Q: The target is dynein light chain from Opisthorchiidae: MSEETQQRAVVKSAVMSEEMLNEAIYISADVVKKHKKQKKIAEEVKKAMDKKYGPTWHCVVGKDYGSFVTFDAKNLLFFYLDDQAILLFKRG

The starting binder is a nanobody, numbered sequentially along its chain: QVQLVESGGGSVQAGGSLRLSCVASGDSFSRLAVGWFRQAPGKEREGVAALRPSRGLEYYADSVKGRFTVSLDNAKNTVYLQMNSLKPEDTALYYCAADRSPRLLVVGESQAAYWGQGTQVTVSA

This is the structural model for those sequences.
Amino acid sequence: MSEETQQRAVVKSAVMSEEMLNEAIYISADVVKKHKKQKKIAEEVKKAMDKKYGPTWHCVVGKDYGSFVTFDAKNLLFFYLDDQAILLFKRG
Amino acid sequence: QVQLVESGGGSVQAGGSLRLSCVASGDSFSRLAVGWFRQAPGKEREGVAALRPSRGLEYYADSVKGRFTVSLDNAKNTVYLQMNSLKPEDTALYYCAADRSPRLLVVGESQAAYWGQGTQVTVSA
């Protein structure tokens, strides 16, 4: 309840408008506050992005990993939120 | 309407530290999105750190991760950028920017409504 809720984002790779980037970070921050299981975080972030920007988003959450994906133009974000690596992209 | 004044720039050797300050008048930083940007000669301006105090959210560019820390002193209406382990590549004119928008001021070309005059940071090898 009275826990410090300071979160720290570090963007590793972004091919995304500044507006969408900011919104994706806010969505992810809210989801991480509510959920601790990585699969649930990925599910909820993907659902929120689909709702706001249309399908089809994909999300991967983990501690440390490499990734390489094909994505629809200007719809890729890879960032850390605290110790959680979050890959978010639109394809399909 | 909102005025921002940076201070704390200077010259330092690589590995050194500096603390930049940005004082606001006309509104409280607790209601603003705040960002630190820098521009080196011949380069585009880039975001280095940002803070959304109402959300408890900080942002850092990868190039400064672990070396720079942004913080807020509400009583003094001042945002700080603590810069540690400075490198020659950090040499730039550093700007404080703010906006009443709920958006976090992050990477790229910022459209913030309010900008400070900038403070020079020079890091020698």

A: Every structure and binding verdict here comes from computation, not measurement.

Q: In the binder's CDR2, Gly56 and Glu58 form backbone hydrogen bonds with target Gln7, and Glu58 also bonds to Gln6 and Ala9. Which way, if any, would Gly56→Thr with Glu58→His move binding?

A: Sharply downward, in the prediction. No reliable bound structure emerges. Threonine's branched side chain may disturb the backbone pairing, but the histidine could also be responsible.

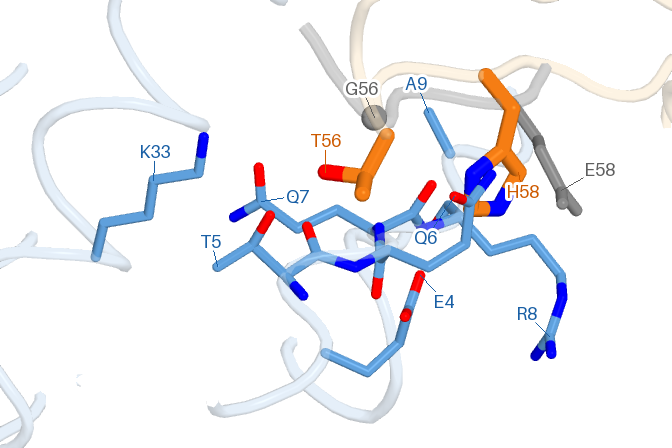
Gly56→Thr and Glu58→His overlaid on the earlier pose, with old side chains gray, new ones orange and target residues, including Gln6, Gln7 and Ala9, blue. The close-ups each come from a single predicted structure, whose polar contacts are dashed; some don't hold up in repeat predictions, and the text doesn't count them.

Q: Say we introduce Glu58→Gln and, in CDR3, Pro102→Arg, where the proline's backbone bonds to target Tyr26. Gain, loss, or no real change?

A: A predicted gain, and this becomes the working design. Both positions keep their backbone bonds, while Gln58 trades contact with target Gln6 for packing against Arg8. Either substitution could account for the improvement.

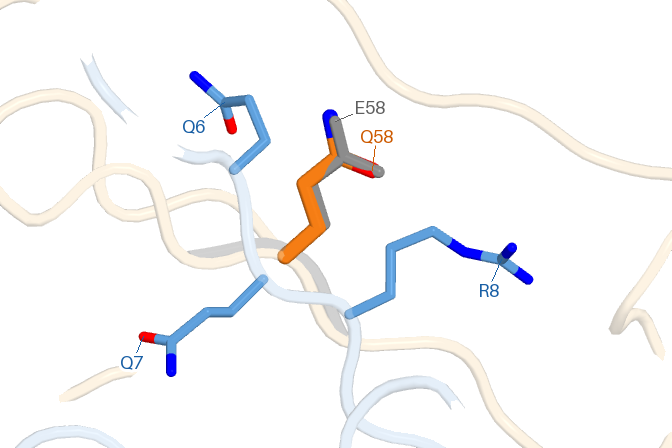
Glu58→Gln beside target Gln6, Gln7 and Arg8.

Q: Gly56→Ile alters the glycine paired with target Gln7, and Gly108→His a CDR3 residue without steady contact. This variant and the working design bind about equally: true or false?

A: False; predicted binding is far worse. The binder finds no convincing placement. Isoleucine, like threonine, branches at its beta carbon, which may suit position 56 poorly, though neither substitution appears alone.

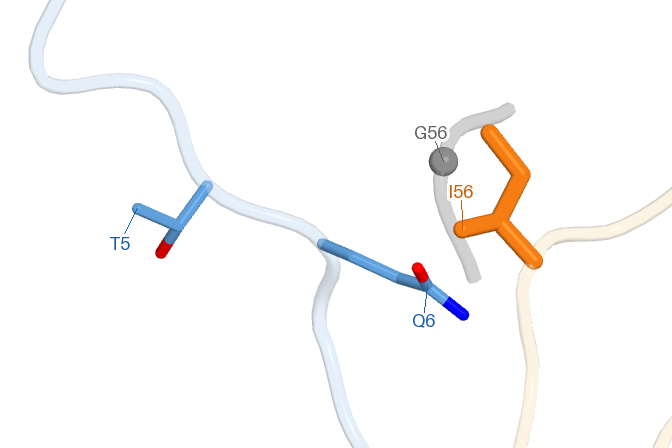
Gly56→Ile near target Thr5 and Gln6.

Q: Binder Arg55 lies against target Tyr26, forms a salt bridge with Asp30 and makes a backbone hydrogen bond to Lys33. Should Arg55→Val with neighbouring Gly56→Ser go into affinity maturation?

A: Optional; predicted binding seems unaffected, and the working design stays. Val55 gives up only the salt bridge. Ser56 keeps the bond to target Gln7 and adds packing with Gln6, while binder Asp62 reaches target Val10. These gains may offset the loss.

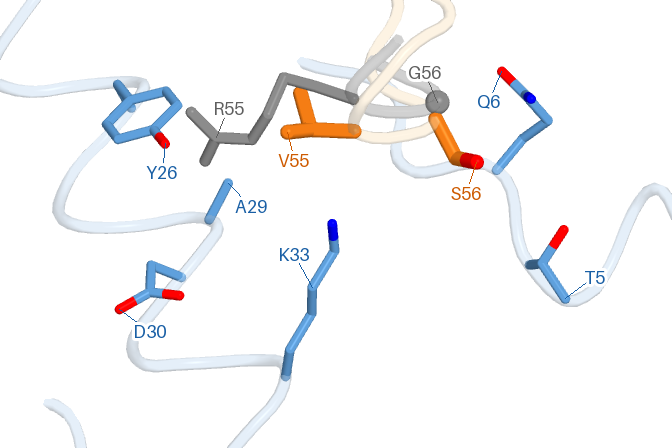
Arg55→Val and Gly56→Ser with target Gln6, Tyr26, Asp30 and Lys33.

Q: In what direction would Arg55→Ile alone, replacing that same salt-bridging arginine, move binding?

A: Downward, as modelled. The bridge to target Asp30 disappears and binder Leu57 leaves target Tyr26, although binder Asp62 again meets target Val10. A hydrocarbon cannot replace the charge pairing, and here there seems to be too little compensation.

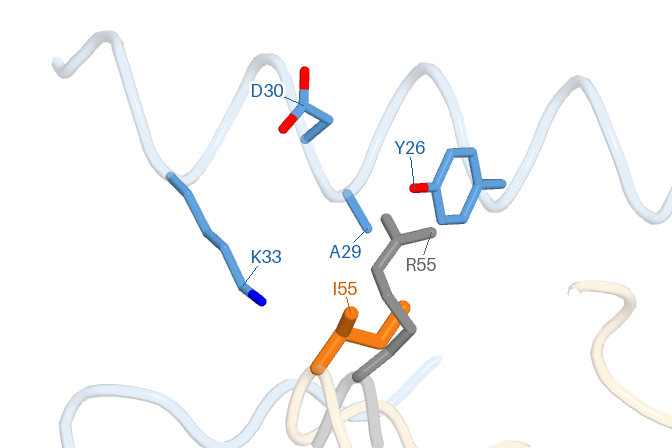
Arg55→Ile with target Tyr26, Asp30 and Lys33.

Q: Pro53, in CDR2, has no lasting contact with the target. Say we engineer in Pro53→Ala: gain, loss, or no real change?

A: A large predicted gain, so Ala53 joins the working design. It makes no steady contact either, but CDR3 changes its grip. Binder Ser110 and Gln111 gain hydrogen bonds to target Glu18, and binder Leu105 takes over from Leu104 in bonding to target Asn22. Removing proline's rigid ring may let the loops settle more favorably.

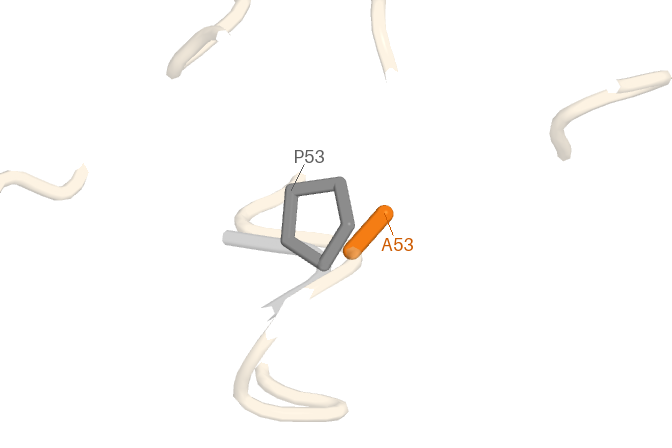
Pro53→Ala, with no target residue close enough to draw.

Q: Leu104, in CDR3, now only grazes target Asn22 and Tyr26. Claim: Leu104→His leaves binding about the same. True or false?

A: False; the variant is predicted to bind worse. Histidine makes equally marginal contact. Binder Leu105 gains packing with target Tyr26, but binder Arg103 and Val107 lose theirs with target Tyr26 and Leu21, respectively, apparently a poor exchange.

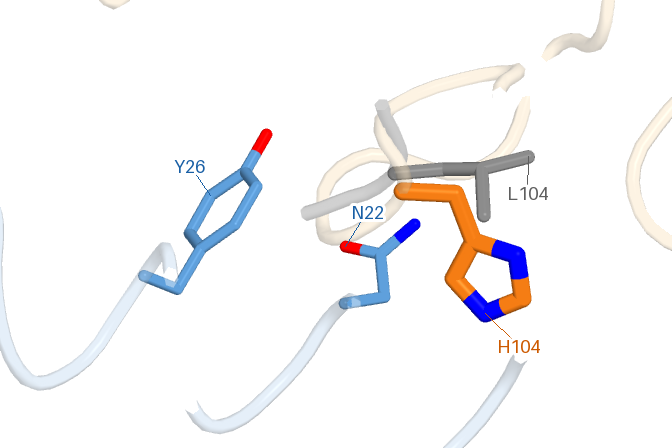
Leu104→His beside target Asn22 and Tyr26.

Q: Binder Arg55 now bonds to target Gln7, rests against Tyr26 and Lys33, and bridges to Asp30. Binder Leu105 has its backbone bond to target Asn22. Should Arg55→Lys with Leu105→Lys go forward?

A: No; the pair severely undermines predicted binding. Lys55 misses target Gln7 and Asp30, Lys105 loses the Asn22 bond, and CDR3's hydrogen bonds to target Glu18 vanish. Lysine may lack the reach and bonding geometry of arginine, but the substitution at 105 could matter as much.

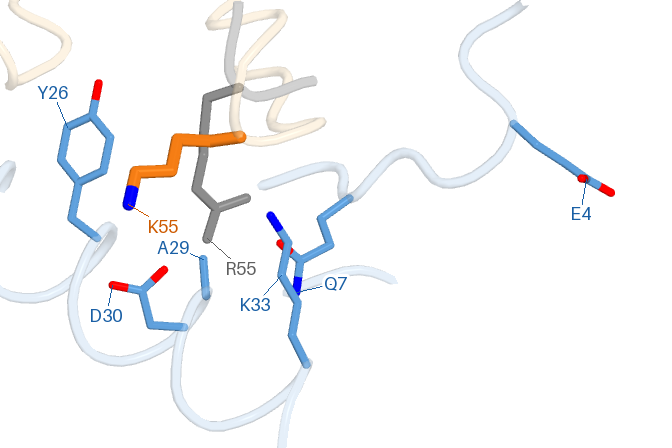
Arg55→Lys among target Gln7, Tyr26, Asp30 and Lys33.

Q: Which way would binding move with just Leu105→Ile, at the position bonded to target Asn22?

A: Downward, by prediction. Ile105 only brushes that asparagine, and binder Ser110 and Gln111 each lose a bond to target Glu18. Binder Leu104 recovers its Asn22 bond, and packing appears at target Leu21 and Ala29. Branching nearer the backbone may shift CDR3 into a less favorable arrangement.

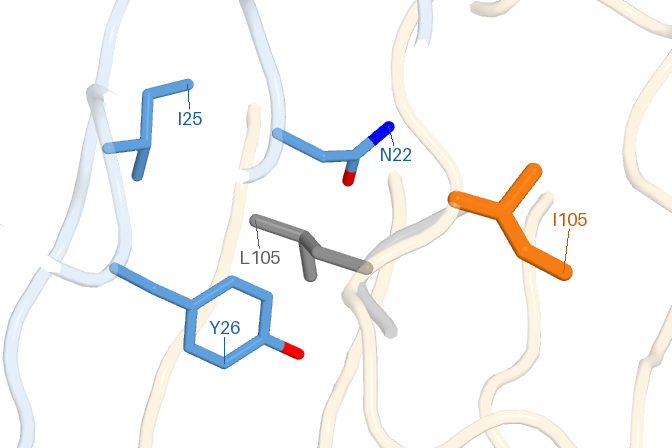
Leu105→Ile near target Asn22, Ile25 and Tyr26.

Q: Suppose we combine Arg100→Ser, at a CDR3 position without steady contact, and Leu104→His, at the fringe of target Asn22 and Tyr26. Gain, loss, or no real change?

A: A computed loss. Ser100 stays unengaged and His104 remains peripheral. The contacts do not explain the decline, though it matches the outcome of His104 alone.

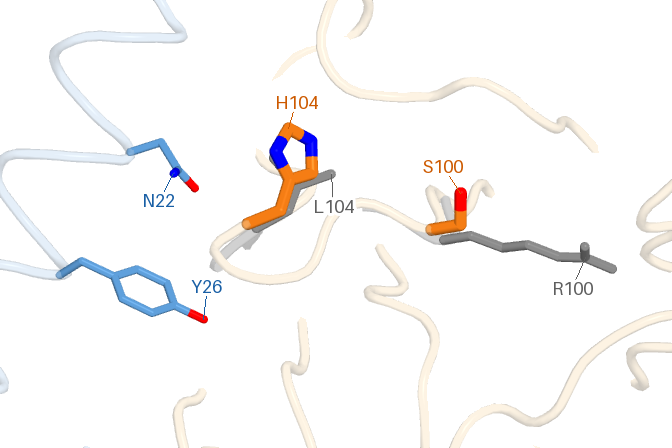
Arg100→Ser and Leu104→His with target Asn22 and Tyr26.

Q: Binder Ser110 bonds to target Glu18 through both backbone and side chain, and binder Leu105 to target Asn22. True or false: a variant with Leu105→Ile and Ser110→Thr binds about as well as the working design?

A: False; it is expected to bind worse. Thr110 keeps the side-chain bond, but both positions lose their backbone bonds, and binder Gln111 lets go of target Glu18. This resembles Ile105 alone, so threonine apparently offers no rescue.

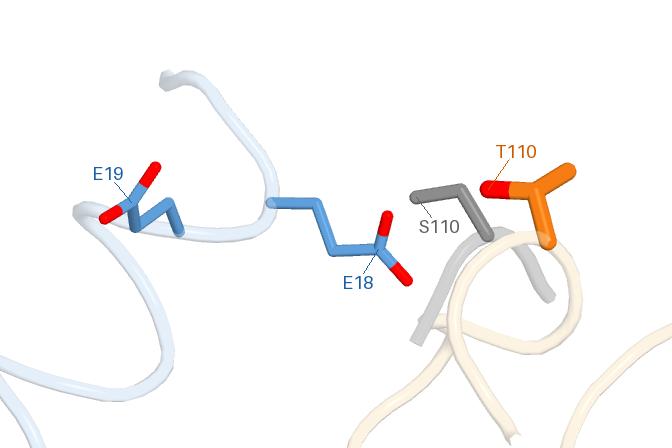
Ser110→Thr beside target Glu18 and Glu19.

Q: Binder Ser101 has no steady contact, and Leu104 merely skims target Asn22 and Tyr26. Should Ser101→Arg with Leu104→His enter affinity maturation?

A: Yes; the pair boosts predicted binding and joins the working design. Arg101 forms a salt bridge with target Glu19, and His104 now hydrogen-bonds to target Asn22 and, through its backbone, Tyr26. Binder Leu105 settles against target Ile25 and Tyr26, while binder Val107 leaves target Leu21. Since His104 alone is unfavorable, Arg101 probably drives the gain, perhaps also drawing the histidine into place.

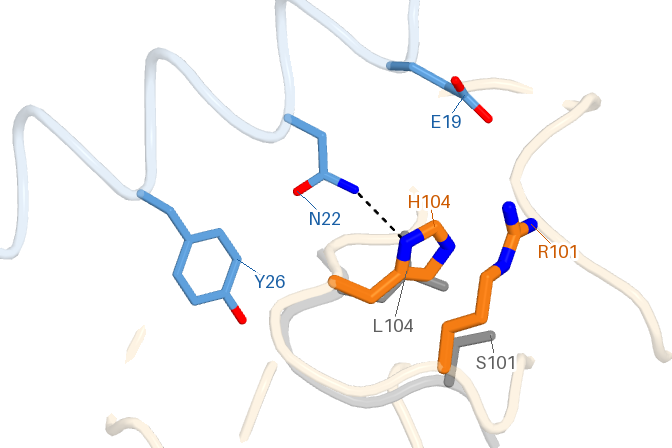
Ser101→Arg and Leu104→His with target Glu19, Asn22 and Tyr26.

Q: Binder Arg103 forms salt bridges with target Glu23 and Asp30 and leans on Tyr26, while binder Gln111 holds target Glu18. Where would Arg103→Pro with Gln111→Arg take binding?

A: Steeply downward, as computed. Pro103 retains the tyrosine contact but neither salt bridge, and Arg111 scarcely reaches target Glu18. Losing polar anchors at both sites probably contributes.

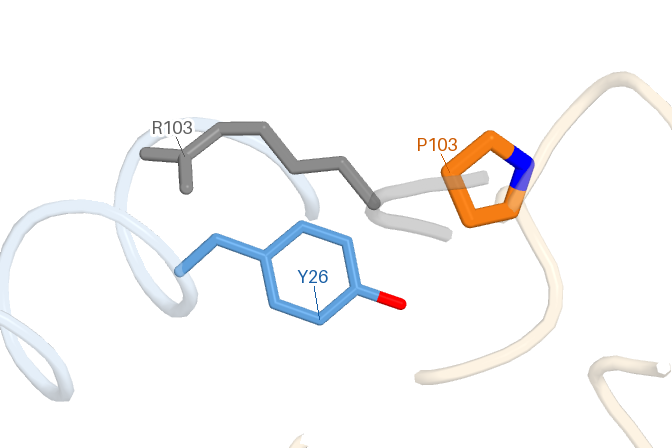
Arg103→Pro near target Tyr26, with the old binder overlaid on the new pose.

Q: Binder Leu57 nestles against target Gln7, Ile25 and Tyr26. Say we pair Leu57→Glu with Arg55→Lys, at the bridge to target Asp30. Gain, loss, or no real change?

A: A large predicted loss, with no dependable bound arrangement. Placing a carboxylate against nonpolar side chains is probably costly, although the lysine may share the blame.

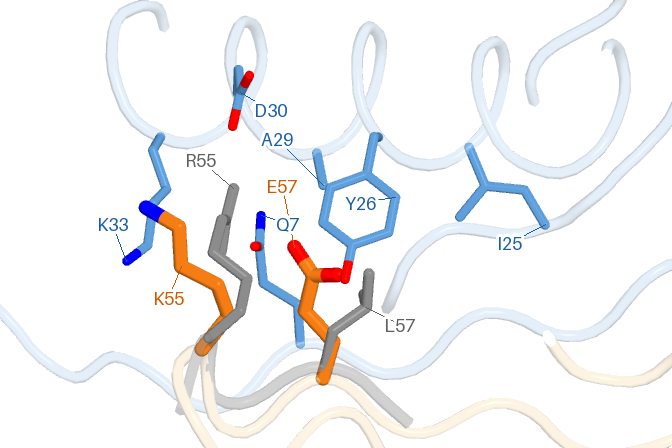
Arg55→Lys and Leu57→Glu overlaid on the earlier pose, with target Gln7, Ile25, Tyr26 and Asp30.

Q: Tyr59→Trp enlarges a CDR2 residue touching target Val11, and Arg103→Asp reverses the charge facing target Glu23 and Asp30. Claim: binding stays about equal. True or false?

A: False; modelled binding is far worse. Trp59 touches both target Val11 and Ala9, but Asp103 loses the salt bridges, and binder Arg55 loses its bond to target Gln7 and packing with Lys33. Repulsion between acidic side chains is the likeliest cause, though it is not isolated.

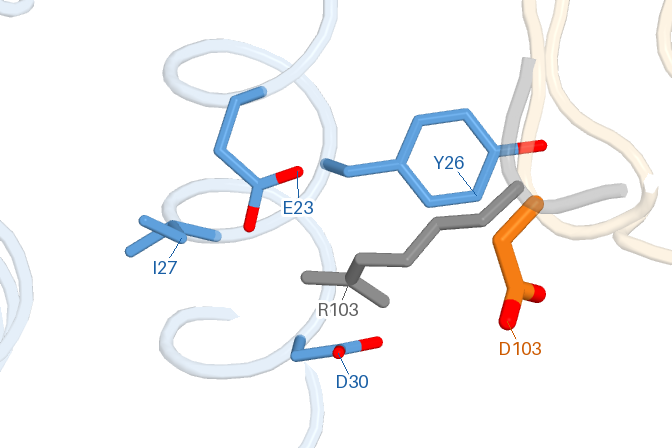
Arg103→Asp among target Glu23, Tyr26, Ile27 and Asp30.

Q: Binder Gly56 still pairs with the backbone of target Gln7. Should Gly56→Tyr go into affinity maturation?

A: Optional; predicted binding is essentially unchanged, and glycine stays. Tyr56 preserves the backbone bond and lies against target Gln6, suggesting that size alone is no obstacle here.

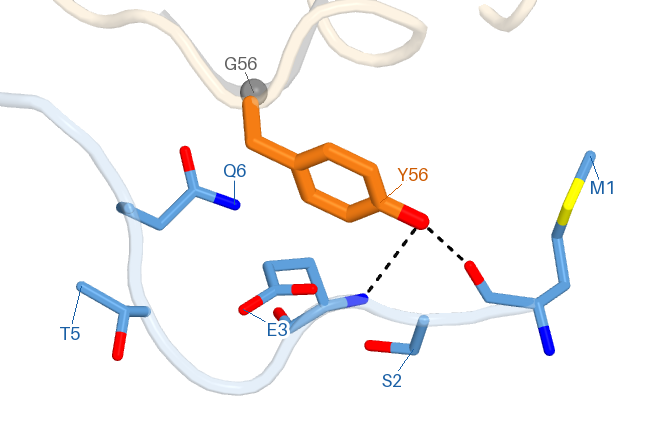
Gly56→Tyr near target Thr5 and Gln6.

Q: Which design comes out best overall?

A: The one carrying Pro53→Ala, Glu58→Gln, Ser101→Arg, Pro102→Arg and Leu104→His. Its interface is confidently modelled, and it is predicted to bind far better than the start: QVQLVESGGGSVQAGGSLRLSCVASGDSFSRLAVGWFRQAPGKEREGVAALRASRGLQYYADSVKGRFTVSLDNAKNTVYLQMNSLKPEDTALYYCAADRRRRHLVVGESQAAYWGQGTQVTVSA

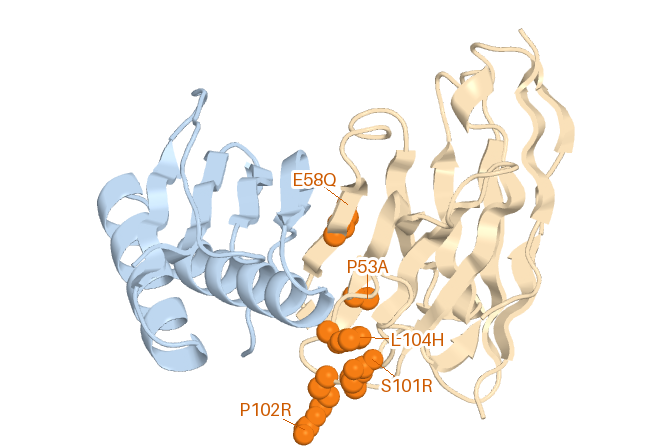
The final complex, with the target pale blue, the binder pale orange and side chains that differ from the start as orange spheres.

Q: What does this target want from a binder?

A: The predictions favor a grip on both a strand and a helix. Binder positions 56, 58 and 60 pair through their backbones with the target strand at Gln7, Ala9 and Val11. Position 56 accepts glycine, serine or tyrosine, and nearby 53 does much better as alanine than proline.

Along the helix, they favor arginines facing acidic residues: binder Arg101 with target Glu19, Arg103 with Glu23 and Asp30, and Arg55 with Asp30. Binder leucines 57 and 105 cover target Ile25 and Tyr26, while polar Ser110 and Gln111 on the binder hold target Glu18. Histidine at 104 is favored only alongside Arg101.

The predictions argue against isoleucine at 55 or 105. Less certainly, because these substitutions come in pairs, they also discourage beta-branched residues at 56, charges at 57 or 105, lysine at 55 and giving up the arginine at 103.